# Minibinder design review: a HEAT repeat domain-containing protein

The target is a HEAT repeat domain-containing protein from *Natronophila*'s genus *Nesterenkonia*, the species *N. natronophila*, possibly a single domain of it.

Target sequence: MGDTSGASALEQLVSDKVCSVRTAAAEALGKMGSSGENALLKLVCSAETDIRDRAVAALESSGATAGFARQLAAEDKRGRRAQEAIASIVCAGSRRHLTDVLPDLGETERQILGTLLTVTAAQEKVESEPRARGRA

Starting binder sequence: SRREKMAAKFEAKIKEWFDQIESGGPPSAAARKQIIAQIKILLRFYVFFTNNANDDDDDDDDAEETAEELMRRFRRIA

In silico complex, binder last:
């Protein structure tokens, strides 16, 4: 049945002015499999913080984020897509879930994700977070 | 923007590793190869963040020049 048209309608509703509608739409997208996943990946790139955060949370809850992490080392378009998806998700602010996924990854995937997380070292400035001034 | 801050972090790390490679710092050929492979991945992320960053006139020229410089340095070591 028209799964693609349902995802498109829900994608637009994540921008709805009513908060409860935005929440319900993002959750519904997370439950729709690949068509919802594609819509959520577009929303992760939104300029609106609320939309990005909702899309990230839905991708985490659906297991898609962990799935992309497992594909980071694939040598085809799946790996490139996974790398771009994970980069977008990290940029949107998702770090804790990805840190929790690290132990479940193969060595190459852990290296790629670990480096990405280290370089981006939180949404805060890396220097202010470590406060290395006290090290001696 | 957040994407610009992310791009700056990737730029800094990529330059750090370029400096290490160019100074002969890696302890082995295997370590060097691994660093080059990671630089390639970080460059892909840098380009991704700068392409998806705001295309403001003020920042766009600097990011584009930086990407070209980093790509030239990568081609020299790879």
């Amino acid at each position: 049945m028209g799964d693609t048209s349902g995802a498109s309608a829900l994608e637009q509703l994540v921008s709805d002015k009513v908060c409860s509608v935005r929440t319900a739409a993002a959750e519904a997208l997370g439950k729709m499999g690949s068509s919802g996943e594609n819509a959520l990946l577009k929303l992760v790139c939104s300029a609106e913080t609320d939309i990005r955060d909702r899309a990230v949370a839905a991708l985490e809850s659906s297991g898609a984020t962990a799935g992309f992490a497992r594909q980071l080392a694939a040598e085809d378009k799946r790996g490139r897509r996974a790398q771009e998806a994970i980069a977008s998700i990290v940029c949107a602010g998702s770090r804790r879930h990805l840190t929790d996924v690290l132990p479940d990854l193969g060595e190459t995937e852990r290296q790629i994700l670990g480096t990405l997380l280290t370089v981006t070292a939180a949404q805060e400035k890396v220097e202010s977070e470590p406060r290395a001034r006290g090290r001696a | 923007s957040r994407r610009e801050k992310m791009a700056a972090k990737f730029e800094a790390k990529i330059k750090e590793w370029f400096d290490q490679i160019e100074s002969g710092g890696p302890p082995s050929a295997a370590a060097r190869k691994q660093i080059i492979a990671q630089i390639k991945i970080l460059l892909r992320f840098y380009v991704f963040f700068t392409n998806n960053a705001n295309d403001d006139d003020d920042d766009d020229d600097d990011a584009e020049e930086t990407a070209e410089e980093l790509m030239r340095r990568f081609r020299r070591i790879a």

All structures and binding outcomes here were predicted by computation, and none was measured experimentally.

## 1. Tyrosine in place of Gln38

With tyrosine in place of the binder's Gln38, predicted binding was far weaker than for the starting design. Gln38, in helix 2, had donated or accepted a hydrogen bond with target Thr115, and the variant could not be placed reliably. A bulky, rigid ring probably could not reproduce the geometry of the flexible amide.

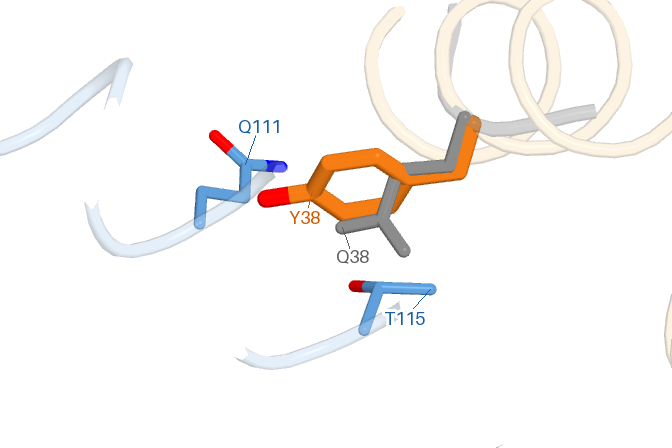
Tyrosine (orange) in place of Gln38 (gray), overlaid on the earlier pose, with target Gln111 and Thr115 (blue). Here and below, any dashes link polar atoms that lie close in one sampled model; the description keeps to bonds found in a majority of the models.

## 2. Glutamate in place of Phe10

Glutamate in place of Phe10 scored far below the running best, still the starting design. From binder helix 1, the phenylalanine had rested against target Leu116, Val119 and Thr120. No dependable binding arrangement emerged for the variant, plausibly because burying a carboxylate on this largely nonpolar patch is costly.

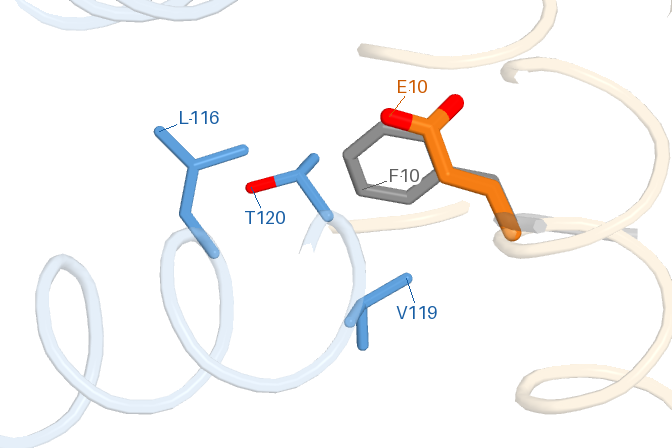
Glutamate in place of Phe10, overlaid on the earlier pose, with target Leu116, Val119 and Thr120.

## 3. Aspartate in place of Phe48

Aspartate in place of Phe48 made a poorer predicted binder than the running best. The ring, in helix 2, had lain against target Glu84, Ala87 and Ser88. The variant's pose was uncertain, but a short acidic side chain would be expected to cover less surface and to repel Glu84.

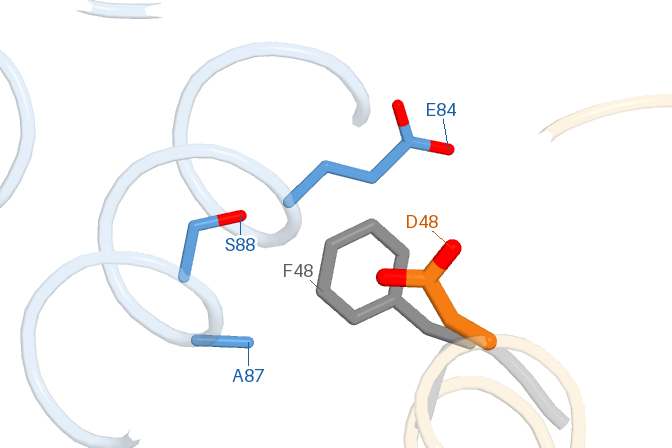
Aspartate in place of Phe48, overlaid on the earlier pose, with target Glu84, Ala87 and Ser88.

## 4. Arginine in place of Phe45

The design with arginine in place of Phe45 underperformed the running best in silico by a wide margin. This helix 2 residue had bridged target Gln83 and Ala87 on one side and Leu116 on the other. The modelling found no convincing complex with arginine, whose charge was probably ill suited to a site between alanine and leucine.

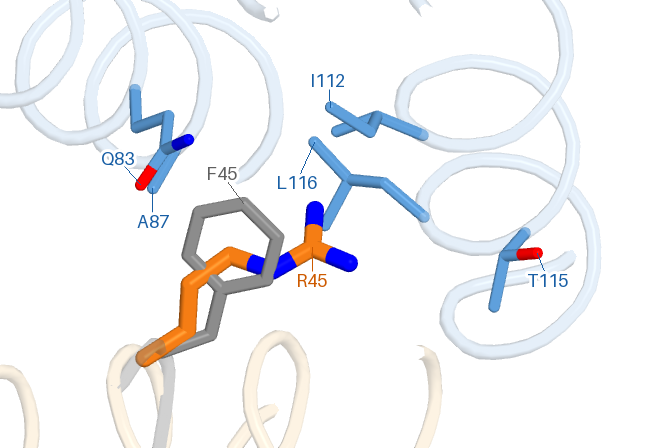
Arginine in place of Phe45, overlaid on the earlier pose, with target Gln83, Ala87, Ile112, Thr115 and Leu116.

## 5. Glutamate in place of Phe49

Glutamate in place of Phe49 was greatly inferior to the running best by the score. Phe49, a turn along helix 2 from Phe45, had covered target Ala87 and Cys91, and the variant had no trustworthy pose. These small, nonpolar side chains seem to favor a hydrophobic partner over a strongly hydrated one.

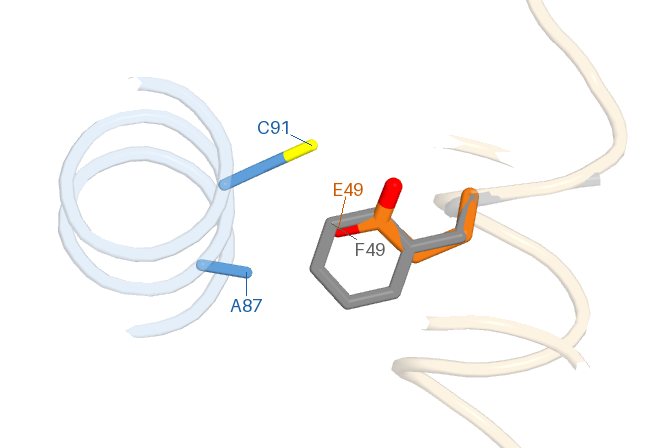
Glutamate in place of Phe49, overlaid on the earlier pose, with target Ala87 and Cys91.

## 6. Asparagine in place of Phe49

Asparagine in place of Phe49 also scored far below the running best, and its placement was again uncertain. Because asparagine is neutral, charge alone could not explain both results at this position. Losing the ring's nonpolar cover of target Ala87 and Cys91 was the likelier shared cause.

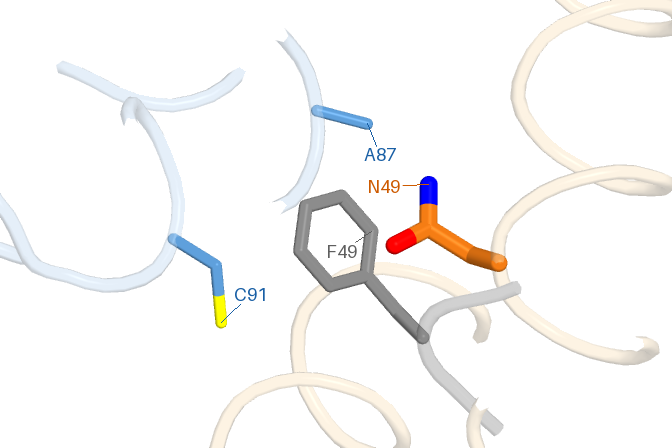
Asparagine in place of Phe49, with target Ala87 and Cys91.

## 7. Tyrosine in place of Arg3

Tyrosine in place of Arg3 gave much stronger predicted binding, and this design became the running best. Near the start of helix 1, arginine had only grazed target Cys91, whereas tyrosine settled against it. A flat ring probably offered the cysteine a better surface than a mobile, charged chain did.

The binder also shifted. Its Lys9 gained contact with target Glu124 and its Ile41 with Thr115, while its Arg44 lost a hydrogen bond to Gln83. Some of the gain may therefore have come from the new seating.

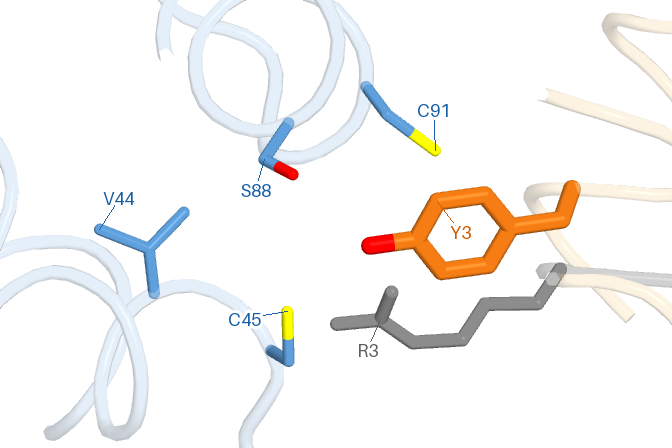
Tyrosine in place of Arg3, with target Val44, Cys45, Ser88 and Cys91.

## 8. Methionine in place of Phe48

Methionine in place of Phe48 made a much poorer predicted binder than the running best, which now carried Tyr3. Phenylalanine had contacted target Glu84 and Ala87; methionine met Gln83 and Glu84 instead, and the pose moved. Binder Trp17 gained contact with Thr115, but Lys9 parted from Glu124, Ile41 from Thr115 and Phe49 from Leu116. The flexible side chain may have seated helix 2 less well, despite being nonpolar.

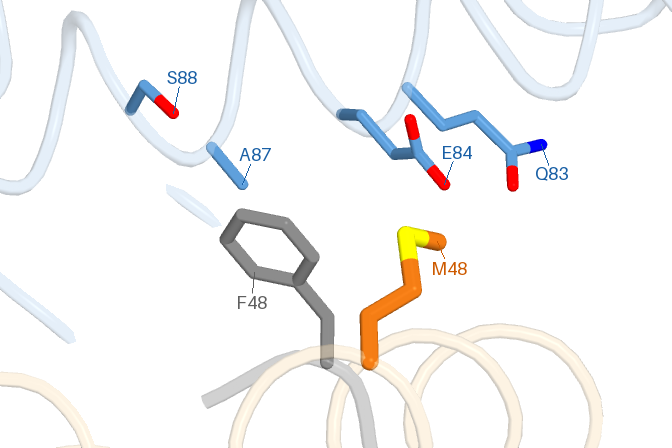
Methionine in place of Phe48, with target Gln83, Glu84, Ala87 and Ser88.

## 9. Phenylalanine in place of Lys9

Predicted binding was weaker than for the running best with phenylalanine in place of Lys9. From helix 1, lysine had formed hydrogen bonds to the backbone of target Thr120 and Ala122 and had lain against Thr120 and Glu124. The ring touched Ala122 and Gln123 but had no donor group, so the lost hydrogen bonds probably outweighed the new packing.

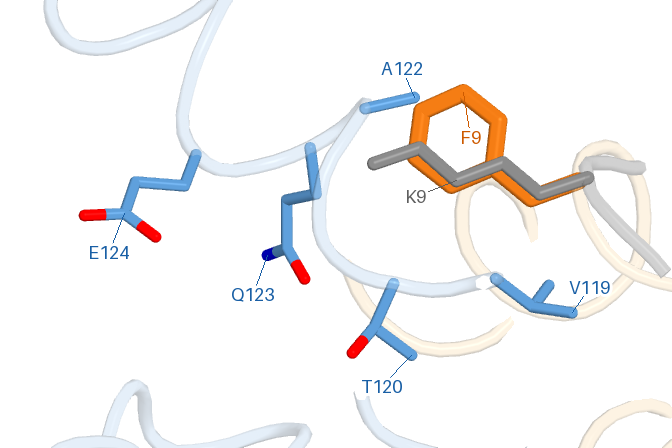
Phenylalanine in place of Lys9, with target Val119, Thr120, Ala122, Gln123 and Glu124.

## 10. Arginine in place of Ile35

Arginine in place of Ile35 was inferior to the running best by the score. Neither residue at this helix 2 position kept a consistent contact with the target. Elsewhere, binder Gln38 lost its hydrogen bond to Thr115, and Lys9 its packing against Thr120 and Glu124. The effect appeared indirect, perhaps arising within the binder's own fold.

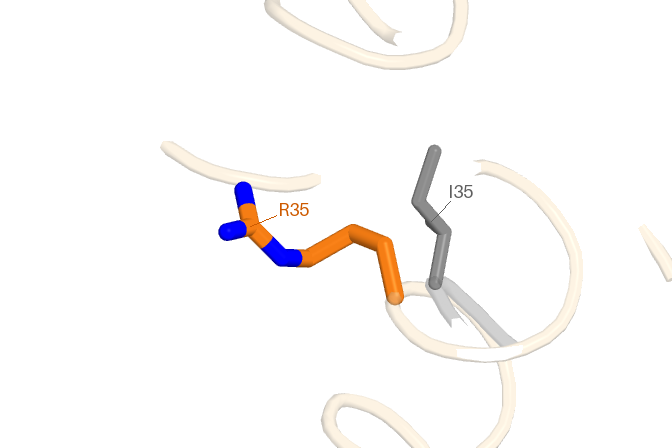
Arginine in place of Ile35, with no target residue near enough to be drawn.

## 11. Leucine in place of Tyr46

Leucine in place of Tyr46 scored about level with the running best and was not kept. This helix 2 position had no lasting target contact before or after, which probably explains its tolerance. Binder Lys9 lost contact with target Glu124 at no evident cost.

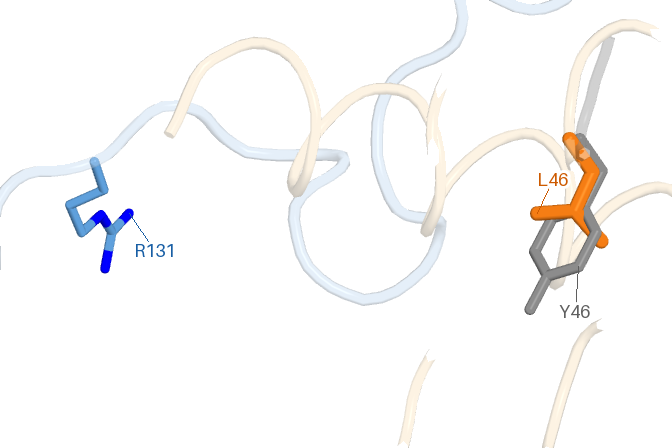
Leucine in place of Tyr46, with target Arg133's neighbor Arg131.

## 12. Methionine in place of Phe10

Methionine in place of Phe10 left predicted binding essentially unchanged, so the running best stood. Methionine retained target Leu116 and Val119 but not Thr120, while binder Lys9 lost Glu124 and Ile41 lost Thr115. Set beside the glutamate result, this suggested that the position needed nonpolar bulk, though not necessarily a ring.

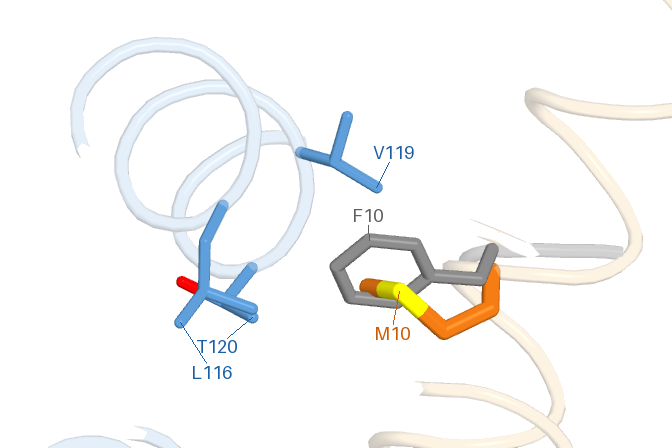
Methionine in place of Phe10, with target Leu116, Val119 and Thr120.

## 13. Glutamine in place of Ile41

The design with glutamine in place of Ile41 performed much like the running best in silico and was not adopted. Isoleucine, in helix 2, had nestled against target Gln111, Ile112 and Thr115. Glutamine kept Ile112 and formed a hydrogen bond to Gln83, which may have offset the reduced packing. Binder Lys9 again parted from Glu124.

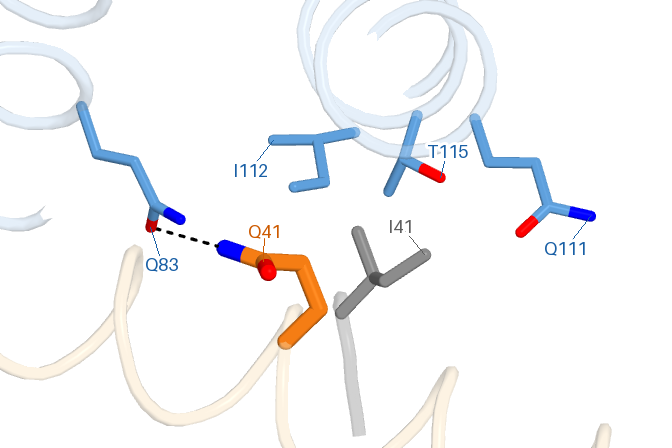
Glutamine in place of Ile41, with target Gln83, Gln111, Ile112 and Thr115.

## 14. Lysine in place of Asp60

Lysine in place of Asp60 scored below the running best. Neither side chain engaged the target consistently from the binder's acidic loop. Even so, binder Lys9 lost contact with Glu124, Ile41 with Thr115 and Phe49 with Leu116. The contacts did not reveal how reversing this charge would loosen the interface.

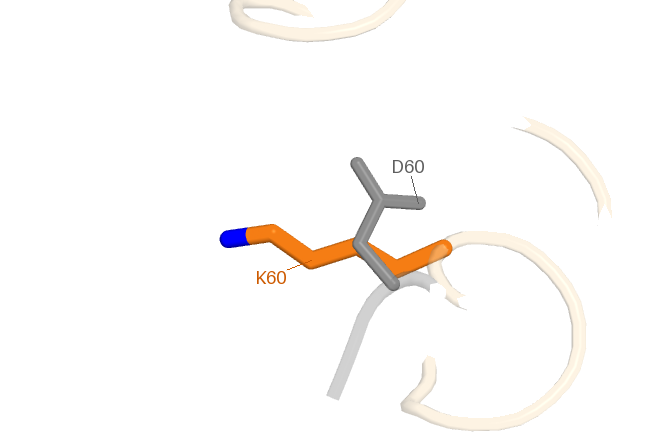
Lysine in place of Asp60, with the earlier binder overlaid on the new pose and no target residue near enough to be drawn.

## 15. Proline in place of Arg2

Proline in place of Arg2 produced a poorer predicted binder than the running best. At the start of helix 1, arginine had lain against target Arg52 and Cys91 and made a hydrogen bond to the Cys91 backbone. Proline only brushed Cys91. Relief from the like charge of Arg52 apparently did not repay the lost reach and hydrogen bond.

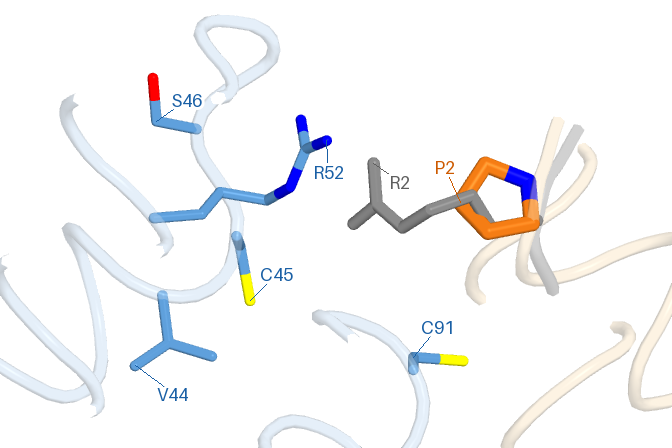
Proline in place of Arg2, with target Val44, Cys45, Ser46, Arg52 and Cys91.

## 16. Methionine in place of Asp62

With methionine in place of Asp62, the score hardly moved, and the running best was retained. Neither residue at this helix 3 position held a stable contact with the target, so the added nonpolar surface presumably had nothing to work against.

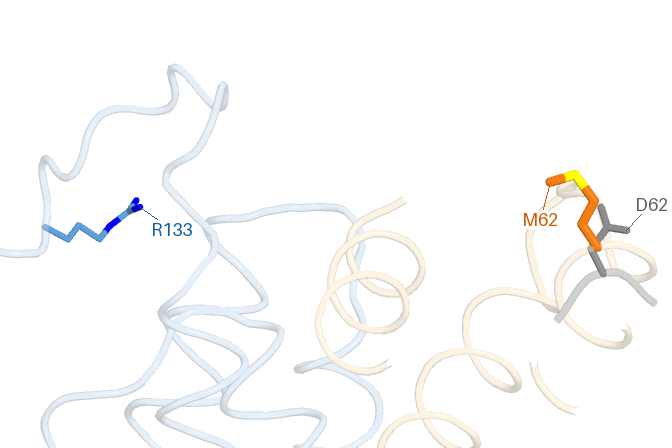
Methionine in place of Asp62, with target Arg133.

## 17. Asparagine in place of Asp60

Asparagine in place of Asp60 was comparable to the running best by the score and was not carried forward. The loop position remained without a persistent target contact, and only binder Lys9's contact with Glu124 was lost. The negative charge thus seemed dispensable, suggesting that the earlier penalty came from lysine's positive charge or length.

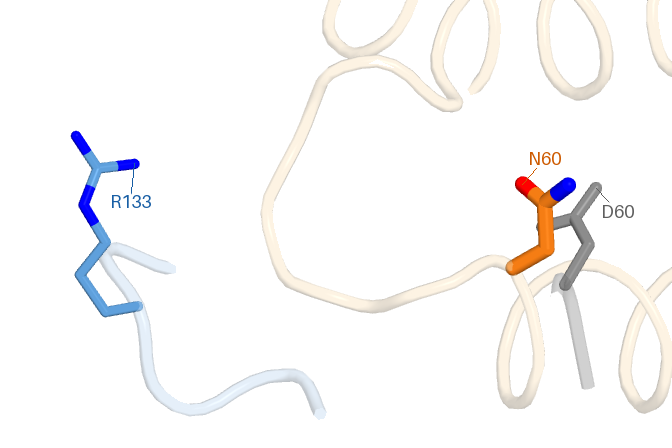
Asparagine in place of Asp60, with target Arg133.

## 18. Isoleucine in place of Phe48

Isoleucine in place of Phe48 outperformed the running best in silico and succeeded it. Contact moved from target Glu84 and Ala87 to Gln83 and Glu84, and binder Lys9 lost Glu124. Methionine had reached the same target residues with the opposite outcome, so those contacts alone did not explain the gain. The compact, branched isoleucine may have fitted without disturbing its neighbors, since Ile41 kept Thr115 and Phe49 kept Leu116.

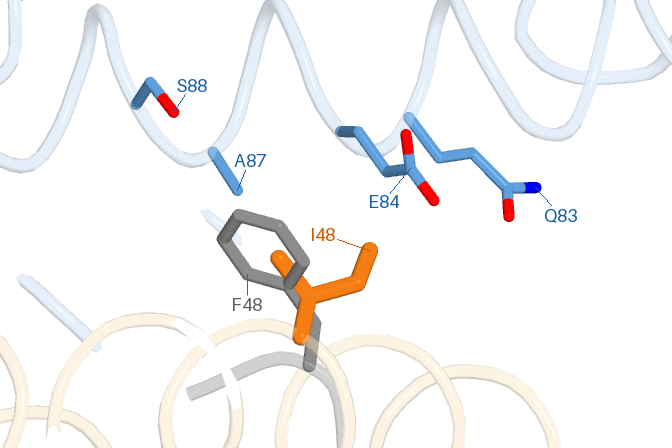
Isoleucine in place of Phe48, with target Gln83, Glu84, Ala87 and Ser88.

## The resulting design

The best design overall carried tyrosine in place of Arg3 and isoleucine in place of Phe48. It scored far above the starting design, and its interface was predicted with confidence.

Final binder sequence: SRYEKMAAKFEAKIKEWFDQIESGGPPSAAARKQIIAQIKILLRFYVIFTNNANDDDDDDDDAEETAEELMRRFRRIA

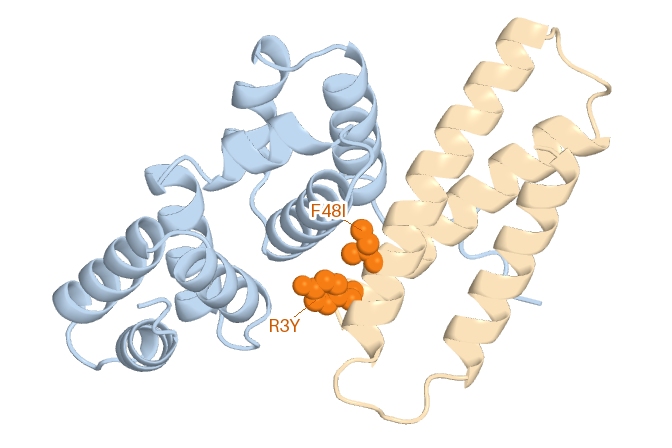
The final complex, with the target pale blue, the binder pale orange and the side chains that differ from the start as orange spheres.

## What the predictions favor for this target

The predictions favor a nonpolar core presented by binder helices 1 and 2. Position 10 needs a sizeable hydrophobic side chain, phenylalanine or methionine, against target Leu116 and Val119. Phe45 and Phe49 are best kept over Ala87 and Leu116. Beside them, tyrosine is preferred to arginine at position 3 against Cys91, and isoleucine is the best residue tried at position 48, against Gln83 and Glu84. Binder Met6 and Leu42 also contribute modelled contacts but were not varied.

Around this core, the predictions favor hydrogen bonds from binder Arg2 to the target's Cys91 backbone, Lys9 to the Thr120 backbone and Gln38 to Thr115. Position 41 accepts isoleucine or glutamine, and the Lys9 contact with Glu124 appears expendable.

The replacements to avoid are charged residues at binder positions 10, 45 and 49, asparagine at 49, aspartate or methionine at 48, aromatic rings at 9 and 38, and proline at 2. Positions without direct contact also need care: arginine at 35 and lysine at 60 both weakened predicted binding, and none of the replacements away from the interface improved it.